# Reviewing a minibinder against phosphoglycolate phosphatase

A tryptophan, the bulkiest kind of side chain at this site, sits in a helix of the target, phosphoglycolate phosphatase from Hyphomicrobiales. Every structure and outcome here is computed rather than measured.

The target, possibly one domain of the enzyme: MVRAYGRILRQLRSEPDFAERPFDGIATLLRDLNNAPPVTLGIATGHTSAAVIPALEALGWRQYFRTVQAADMAPSKPHPGMLLQALDATGARAEQAVFIGDTSFDMEMARAAKLEGIGVTWGYHSADRLFAAGAHRIARSVEELRSLLCVH

The starting 72-residue minibinder: MRRRRRTLREFRRAYERGGKDNYVVIIFINMDMLLYMMLLRIRREAERRGMSEEELEREMARALAAFFARER

In silico complex, binder last:
């Protein structure tokens, strides 16, 4: 199993832009947001906290997030529960928050929680689907996302 | 009358003047992304340290095993 998965990863790494795809840009963005008061960071995820928290720790990202909303804590998207709990945990109202996601369900969840939804196009759904589901804005690259969030 | 949302820039200006309001950014993250980033980080650390490919594969295998043990 592990050797087969490593073979798959080597195949994925053969793509020309692999190391510069959004994953590196996201790591830098999270660090910069964490260093930009009055920004407070949170996570919503479809996976359990038992899976997500150790992964965040292994990445060195755990300290960035005031709140982690996982599948064992709230109803799944598009139900707004994860976002409502994140607002409570950060002491914020919905108008003080933005949610970043890559599916129509993410944008529907943001709308149901009354947060601004920013859709990103490097994931699962097209800009058209994200807008149709209620995205307020779209980012087509991590650089564009940084600009929308006024992080430089 | 509709209310517009304040931008991060407006929150930052208020903060600089002693305001207490935060601006909250919430990101949806899936586990494929996290796992991928973990393995990429391990590879980059190994490259910085001059780790052999054999040592790298052992580190990745250990991380995968720990990850999948928790995912059960």
């Amino acid at each position: 199993m592990v050797r087969a998965y490593g073979r798959i990863l080597r195949q994925l790494r053969s793509e020309p832009d692999f190391a510069e795809r959004p994953f590196d840009g996201i790591a830098t963005l999270l660090r910069d947001l964490n260093n930009a008061p009055p920004v407070t960071l949170g996570i919503a995820t479809g996976h359990t906290s038992a899976a997500v928290i150790p992964a965040l720790e292994a990445l060195g990202w755990r300290q960035y997030f005031r709140t982690v909303q996982a599948a064992d804590m709230a109803p799944s998207k598009p139900h707004p529960g994860m976002l409502l709990q994140a607002l409570d945990a950060t002491g914020a109202r919905a108008e003080q928050a933005v949610f970043i996601g890559d599916t129509s369900f993410d944008m529907e969840m943001a709308r149901a929680a009354k947060l601004e939804g920013i859709g990103v196009t490097w994931g699962y759904h097209s800009a058209d689907r994200l807008f149709a589901a209620g995205a307020h804005r779209i980012a087509r690259s991590v650089e564009e996302l940084r600009s929308l969030l006024c992080v430089h | 009358m509709r209310r517009r949302r304040r931008t991060l820039r407006e929150f930052r200006r208020a903060y600089e003047r002693g305001g207490k309001d935060n601006y909250v950014v919430i990101i949806f993250i899936n586990m494929d992304m996290l796992l991928y980033m973990m393995l990429l980080r391990i590879r980059r650390e190994a490259e910085r340290r001059g780790m052999s490919e054999e040592e790298l594969e052992r580190e990745m295998a250990r991380a995968l095993a720990a990850f999948f043990a928790r995912e059960r």

The binder runs a strand between two target strands, with its three helices contacting surrounding surfaces. Mutations are always the binder's, and each variant is built on and compared with the best design so far.

## 1. Positions 11 and 12

Consider Phe11→His and Arg12→Thr in the first helix, where Phe11 rests on target Gln96 and Arg12 grazes Pro37, Pro38 and Cys150. Predicted binding worsens. His11 keeps its contact and Thr12 only brushes Pro38. Hydrogen bonds elsewhere rearrange, leaving the cause unclear.

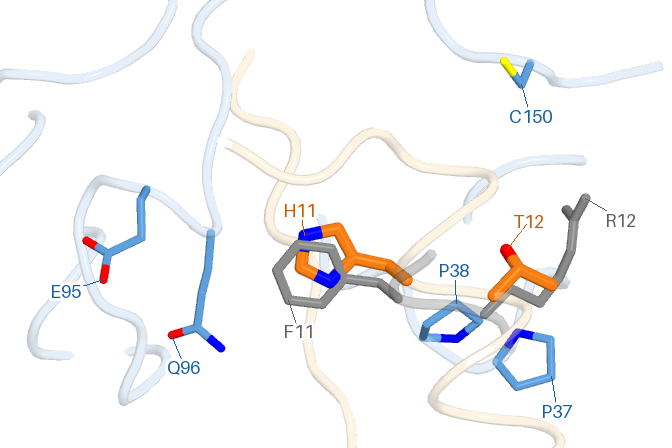
Phe11→His and Arg12→Thr near target Pro38 and Gln96, with old side chains gray, new ones orange and target residues blue. Dashes in these pictures mark polar contacts in a single prediction; a bond that most other predictions lack is treated as absent in the text.

## 2. Positions 15, 26, 57 and 64

Here Tyr15→Phe, Ile26→Arg, Glu57→Gln and Leu64→Phe are examined. Tyr15 lies against target Pro37 and Pro38, Ile26 against Ile43, Leu83 and Phe99, and Leu64 against Val2 and Tyr5; Glu57 has no steady partner. Modelled binding is greatly diminished, with no reliable pose. Burying arginine among hydrophobic residues is one plausible cause.

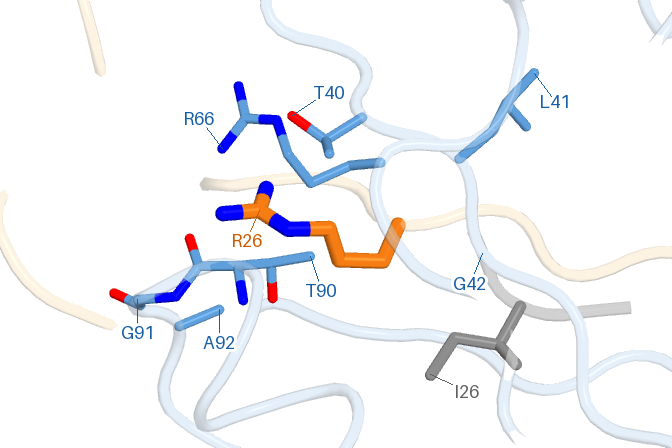
Ile26→Arg, overlaid on the earlier pose, near target Leu41 and Thr90.

## 3. Positions 15 and 35

Tyr15→Met and Leu35→Phe replace residues touching the target's two prolines and Tyr5, respectively. The predicted outcome is a large loss, and the binder's placement becomes uncertain. Either losing a ring against proline or crowding the second helix could be responsible.

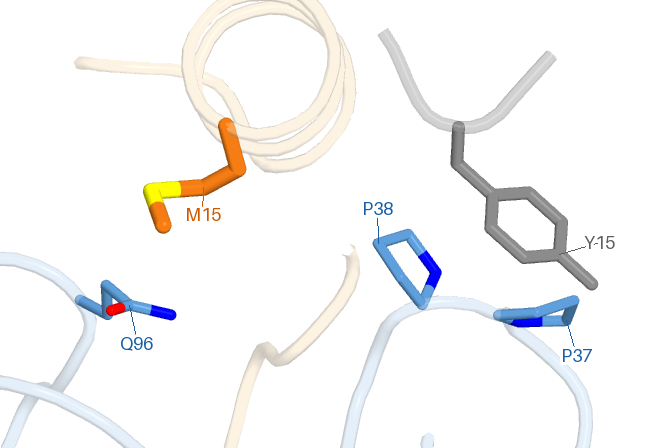
Tyr15→Met, overlaid on the earlier pose, near target Pro37 and Pro38.

## 4. Positions 23 and 24

Tyr23→Met and Val24→Ala alter strand residues that contact target Val98 and Thr90/Ala97, respectively. Under them, computed affinity goes down. Both keep their backbone pairing and Ala24 keeps its neighbours, but Met23 misses Val98, suggesting that the ring supplies useful packing.

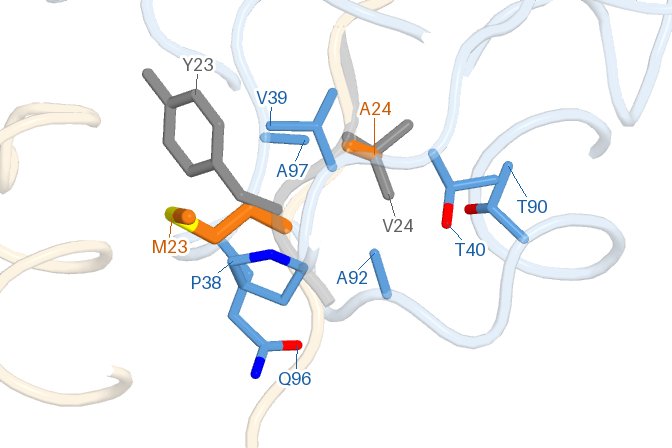
Tyr23→Met and Val24→Ala near target Pro38, Thr90 and Ala97.

## 5. Positions 9, 23, 36 and 57

Consider Arg9→Val, Tyr23→Thr, Tyr36→Met and Glu57→Tyr. Arg9 skims target Cys150, Tyr23 meets Val98, Tyr36 sits among Leu9, Leu12, Phe18 and Phe23, and Glu57 is free. Predicted binding worsens, without a dependable pose. Removing Tyr23's ring may again contribute.

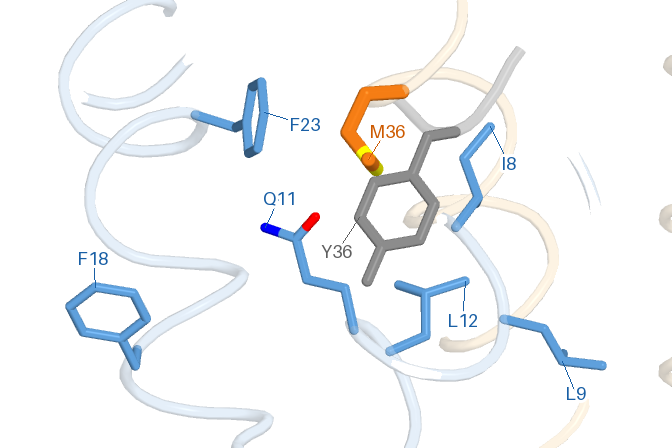
Tyr36→Met near target Leu9, Leu12, Phe18 and Phe23.

## 6. Positions 25 and 64

Here Val25→Gln and Leu64→Ile are examined. Val25 nestles against target Leu41 and Val98, and Leu64 against Val2 and Tyr5. Expected binding is sharply diminished, and no pose is trustworthy. A polar amide probably suits the greasy surroundings of position 25 poorly.

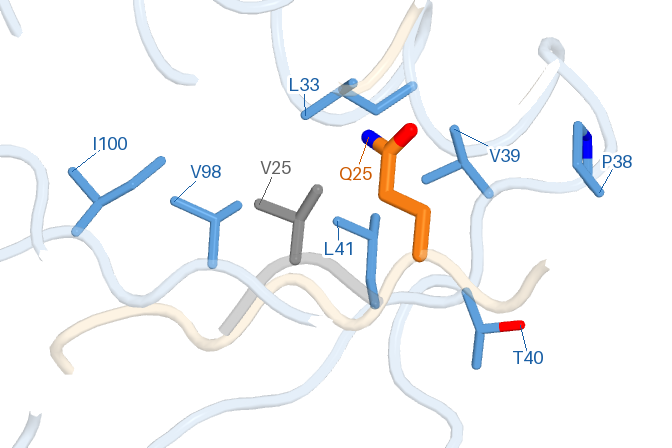
Val25→Gln, overlaid on the earlier pose, near target Leu41 and Val98.

## 7. Positions 25, 31, 36 and 57

Val25→Glu, Met31→His, Tyr36→Phe and Glu57→Val come together. Met31 touches target His47 and Val52, Val25 and Tyr36 occupy their hydrophobic patches, and Glu57 is unpartnered. The modelled outcome is a heavy loss, with no settled placement. A buried charge at 25 is the likeliest suspect.

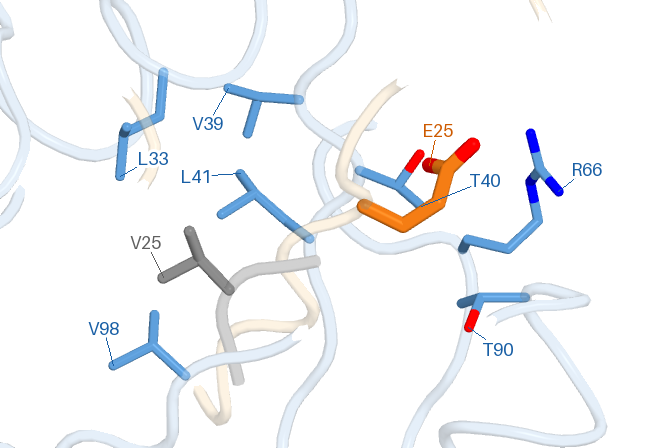
Val25→Glu, overlaid on the earlier pose, near target Leu41 and Val98.

## 8. Positions 36 and 41

Tyr36→Phe removes a hydroxyl near target Phe18 and Phe23, while Arg41→Lys changes a residue that touches Leu59 and hydrogen-bonds to Ala58's backbone. Predicted affinity holds about steady. Phe36 shifts to Ile8 and Leu12, and Lys41 keeps only Leu59, so neither the hydroxyl nor that bond seems essential.

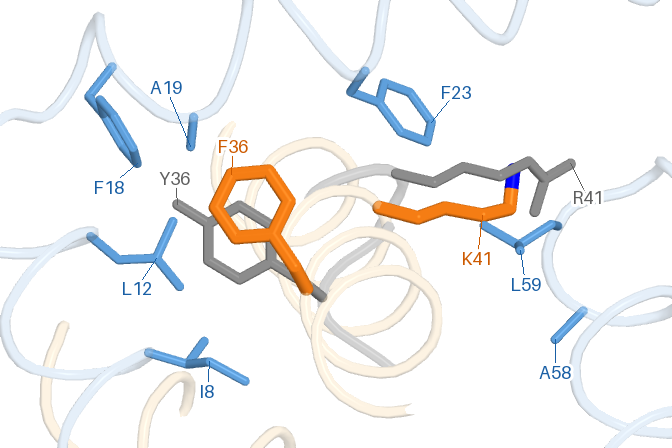
Tyr36→Phe and Arg41→Lys near target Leu12, Ala58 and Leu59.

## 9. Positions 12, 36, 44 and 61

Consider Arg12→Leu, Tyr36→Asp, Arg44→Asp and Ala61→Lys. Arg12 grazes the target's prolines, Tyr36 fills its patch, Arg44 forms a salt bridge with target Asp24, and Ala61 lacks steady contact. Computed binding worsens greatly and the pose is unresolved. Asp36 would bring charge into a hydrophobic patch, and Asp44 could repel Asp24.

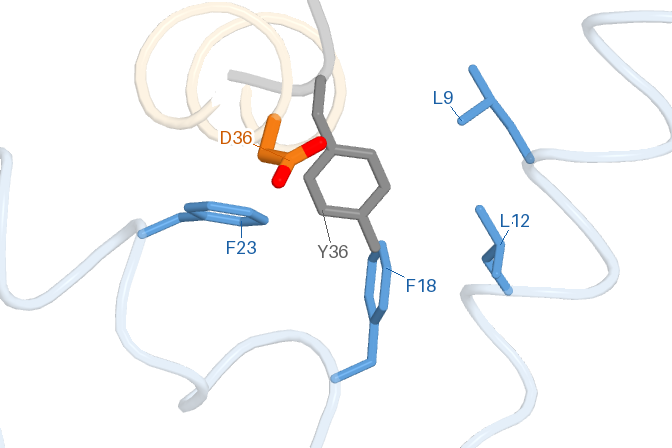
Tyr36→Asp, overlaid on the earlier pose, near target Leu12 and Phe23.

## 10. Positions 57 and 60

Here Glu57→Asp and Met60→Arg are examined, in the third helix, where only Met60 brushes the target, at Leu9 and Arg13. Predicted binding is essentially unaffected. Asp57 stays free and Arg60 skims Leu9 and Leu12, consistent with peripheral positions in this pose.

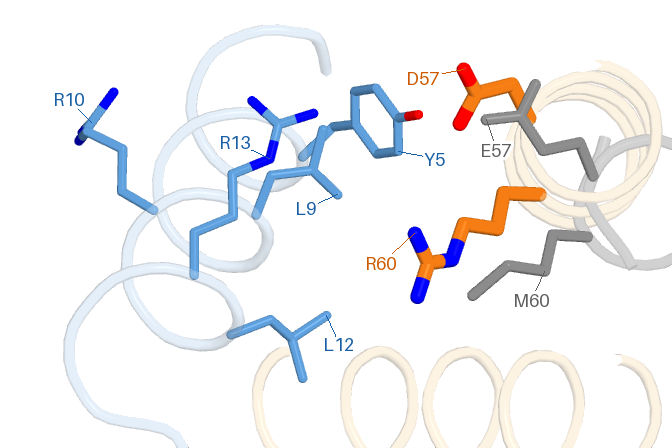
Glu57→Asp and Met60→Arg near target Leu9, Leu12 and Arg13.

## 11. Positions 24, 28, 31 and 39

Val24→Ser, Phe28→Leu, Met31→Ile and Leu39→Ile change residues contacting target Ala97, Phe99, His47 and Leu9, respectively. The expected binding outcome is a large loss, with no credible pose. Serine and leucine favor strands less than the residues they replace, which may matter.

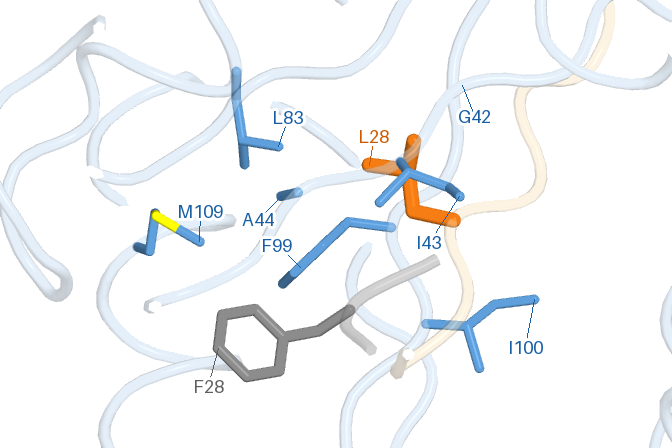
Phe28→Leu, overlaid on the earlier pose, near target Ala44 and Phe99.

## 12. Positions 23 and 41

Tyr23→Met and Arg41→Lys revisit the contacts with target Val98 and Ala58/Leu59. Modelled affinity goes down. Met23 again misses Val98, while Lys41 holds Ala58 but loses Leu59. Since variant 8 tolerates lysine, the missing ring is the likelier cause.

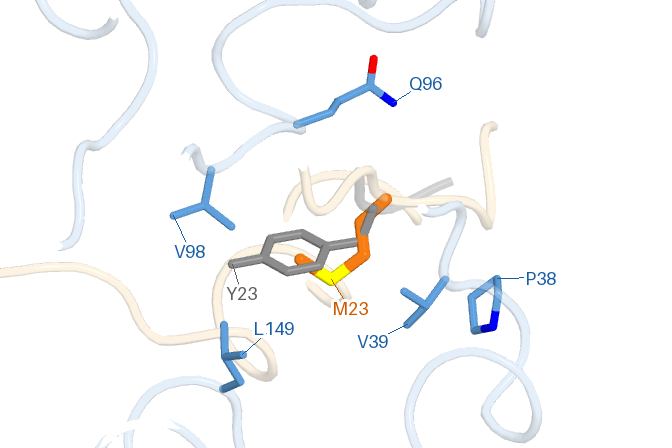
Tyr23→Met near target Pro38 and Val98.

## 13. Positions 40, 64 and 68

Consider Leu40→Met, Leu64→Ile and Phe68→Arg. Leu40 grazes target Asp24, Leu64 meets Val2 and Tyr5, and Phe68 has no steady contact. Predicted binding improves, and all three carry forward. Met40 reaches Tyr5, Ile64 moves to Leu12, and Arg68 brushes Leu12, suggesting that the helices reseat. Ile64's presence here also points to Gln25 as variant 6's problem.

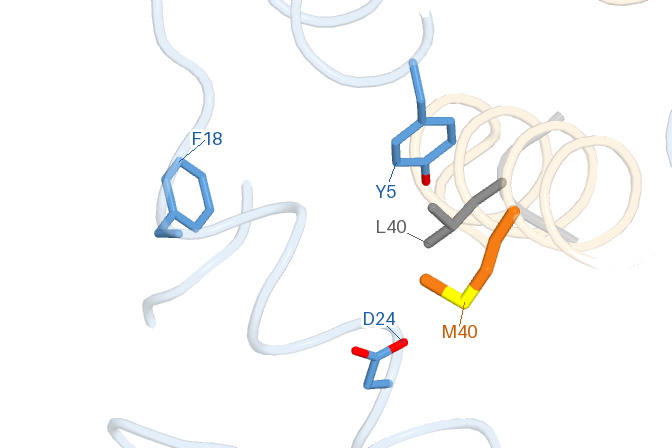
Leu40→Met near target Tyr5, Phe18 and Asp24.

## 14. Positions 15, 28 and 67

Here Tyr15→Phe, Phe28→Ile and Phe67→Tyr are examined. Tyr15 covers the target's prolines, Phe28 now lies against Ile100, Gly101, Asp102 and Val120, and Phe67 grazes Ala55. Computed binding is severely diminished, leaving no reliable pose. Every replacement of Tyr15 or Phe28 accompanies a large loss, though none is tested alone.

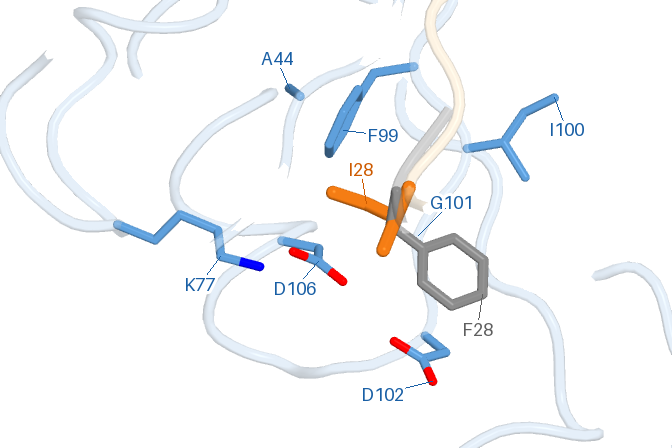
Phe28→Ile, overlaid on the earlier pose, near target Ile100 and Asp102.

## 15. Positions 31 and 70

Met31→Ser and Arg70→Asp replace a residue resting on target His47 and Ala51 and one skimming Ala50, Ala51 and Pro54. The predicted outcome is a gain, and both are kept. Ser31 hydrogen-bonds to His47 through backbone and side chain, while Asp70 makes no steady contact. Those bonds may anchor the second helix's start.

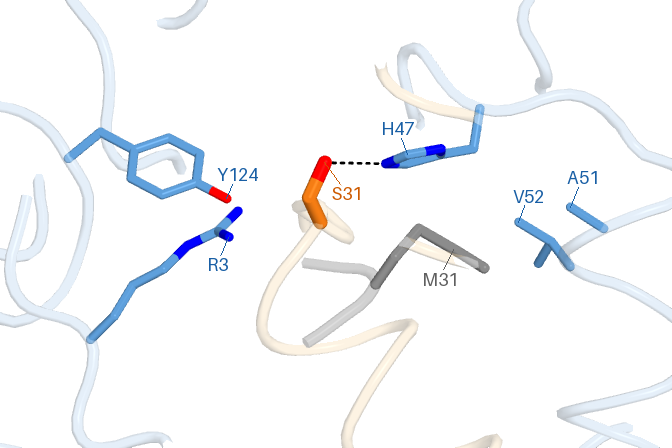
Met31→Ser near target His47, Ala51 and Val52.

## 16. Positions 2, 27, 36 and 40

Arg2→Ser, Ile27→Tyr, Tyr36→Met and Met40→Leu come together. Arg2 is free, Ile27 only pairs its backbone with target Gly42 and Ala44, Tyr36 contacts Phe18, Phe23 and Asp24, and Met40 now touches Leu59. Modelled affinity goes up, and all four are kept.

Tyr27 retains the pairing and adds packing on target Ile26, Leu30 and Ile100, plausibly filling spare hydrophobic space. Met36 meets Leu9, Phe18, Glu20 and Phe23, the restored Leu40 meets Phe23 and Leu59, and Ser2 stays free. No single mutation can be credited.

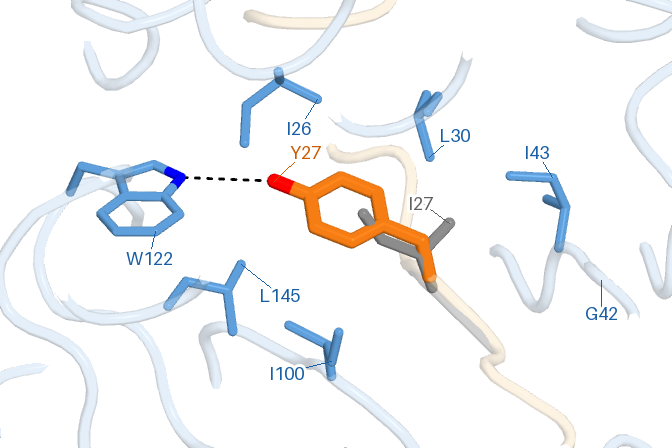
Ile27→Tyr near target Ile26, Leu30 and Ile100.

## What the predictions favor

Variant 16 is the best overall, with a confident modelled interface and far better predicted binding than the start.

Its sequence: MSRRRRTLREFRRAYERGGKDNYVVIYFINSDMLLMMMLLRIRREAERRGMSEEELEREMARAIAAFRADER

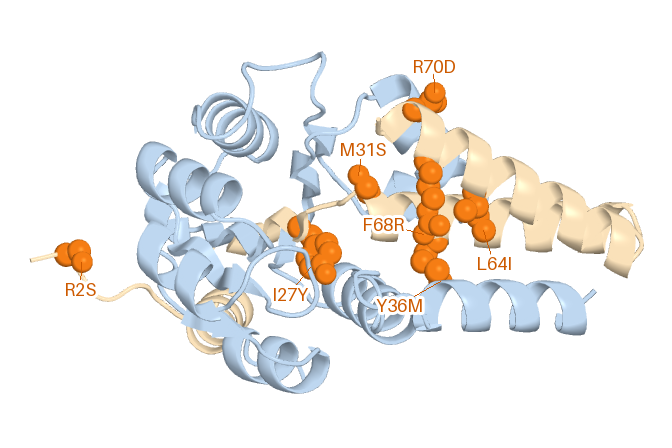
The final complex, with the target pale blue, the binder pale orange and side chains differing from the start as orange spheres.

The predictions favor a binder strand, positions 23 to 28, paired with target Pro38 to Ala44 on one side and Gln96 to Ile100 on the other. It appears to need hydrophobic side chains at 24 to 26 and aromatic rings at 23 and 28, with room for another at 27. Tyr15 is worth keeping against the target's prolines.

In the second helix, the models favor a small hydrogen-bonding residue at 31 beside target His47, and nonpolar side chains at 36, 37 and 40 around target Phe23, Leu59 and Trp61. Position 41 appears to accept lysine, and 57 and 60 tolerate change in the starting pose.

The predictions argue against polar or charged residues at 24 to 26, aspartate at 36, and removing the rings at 15, 23 or 28, although each of these lessons rests on variants with several mutations.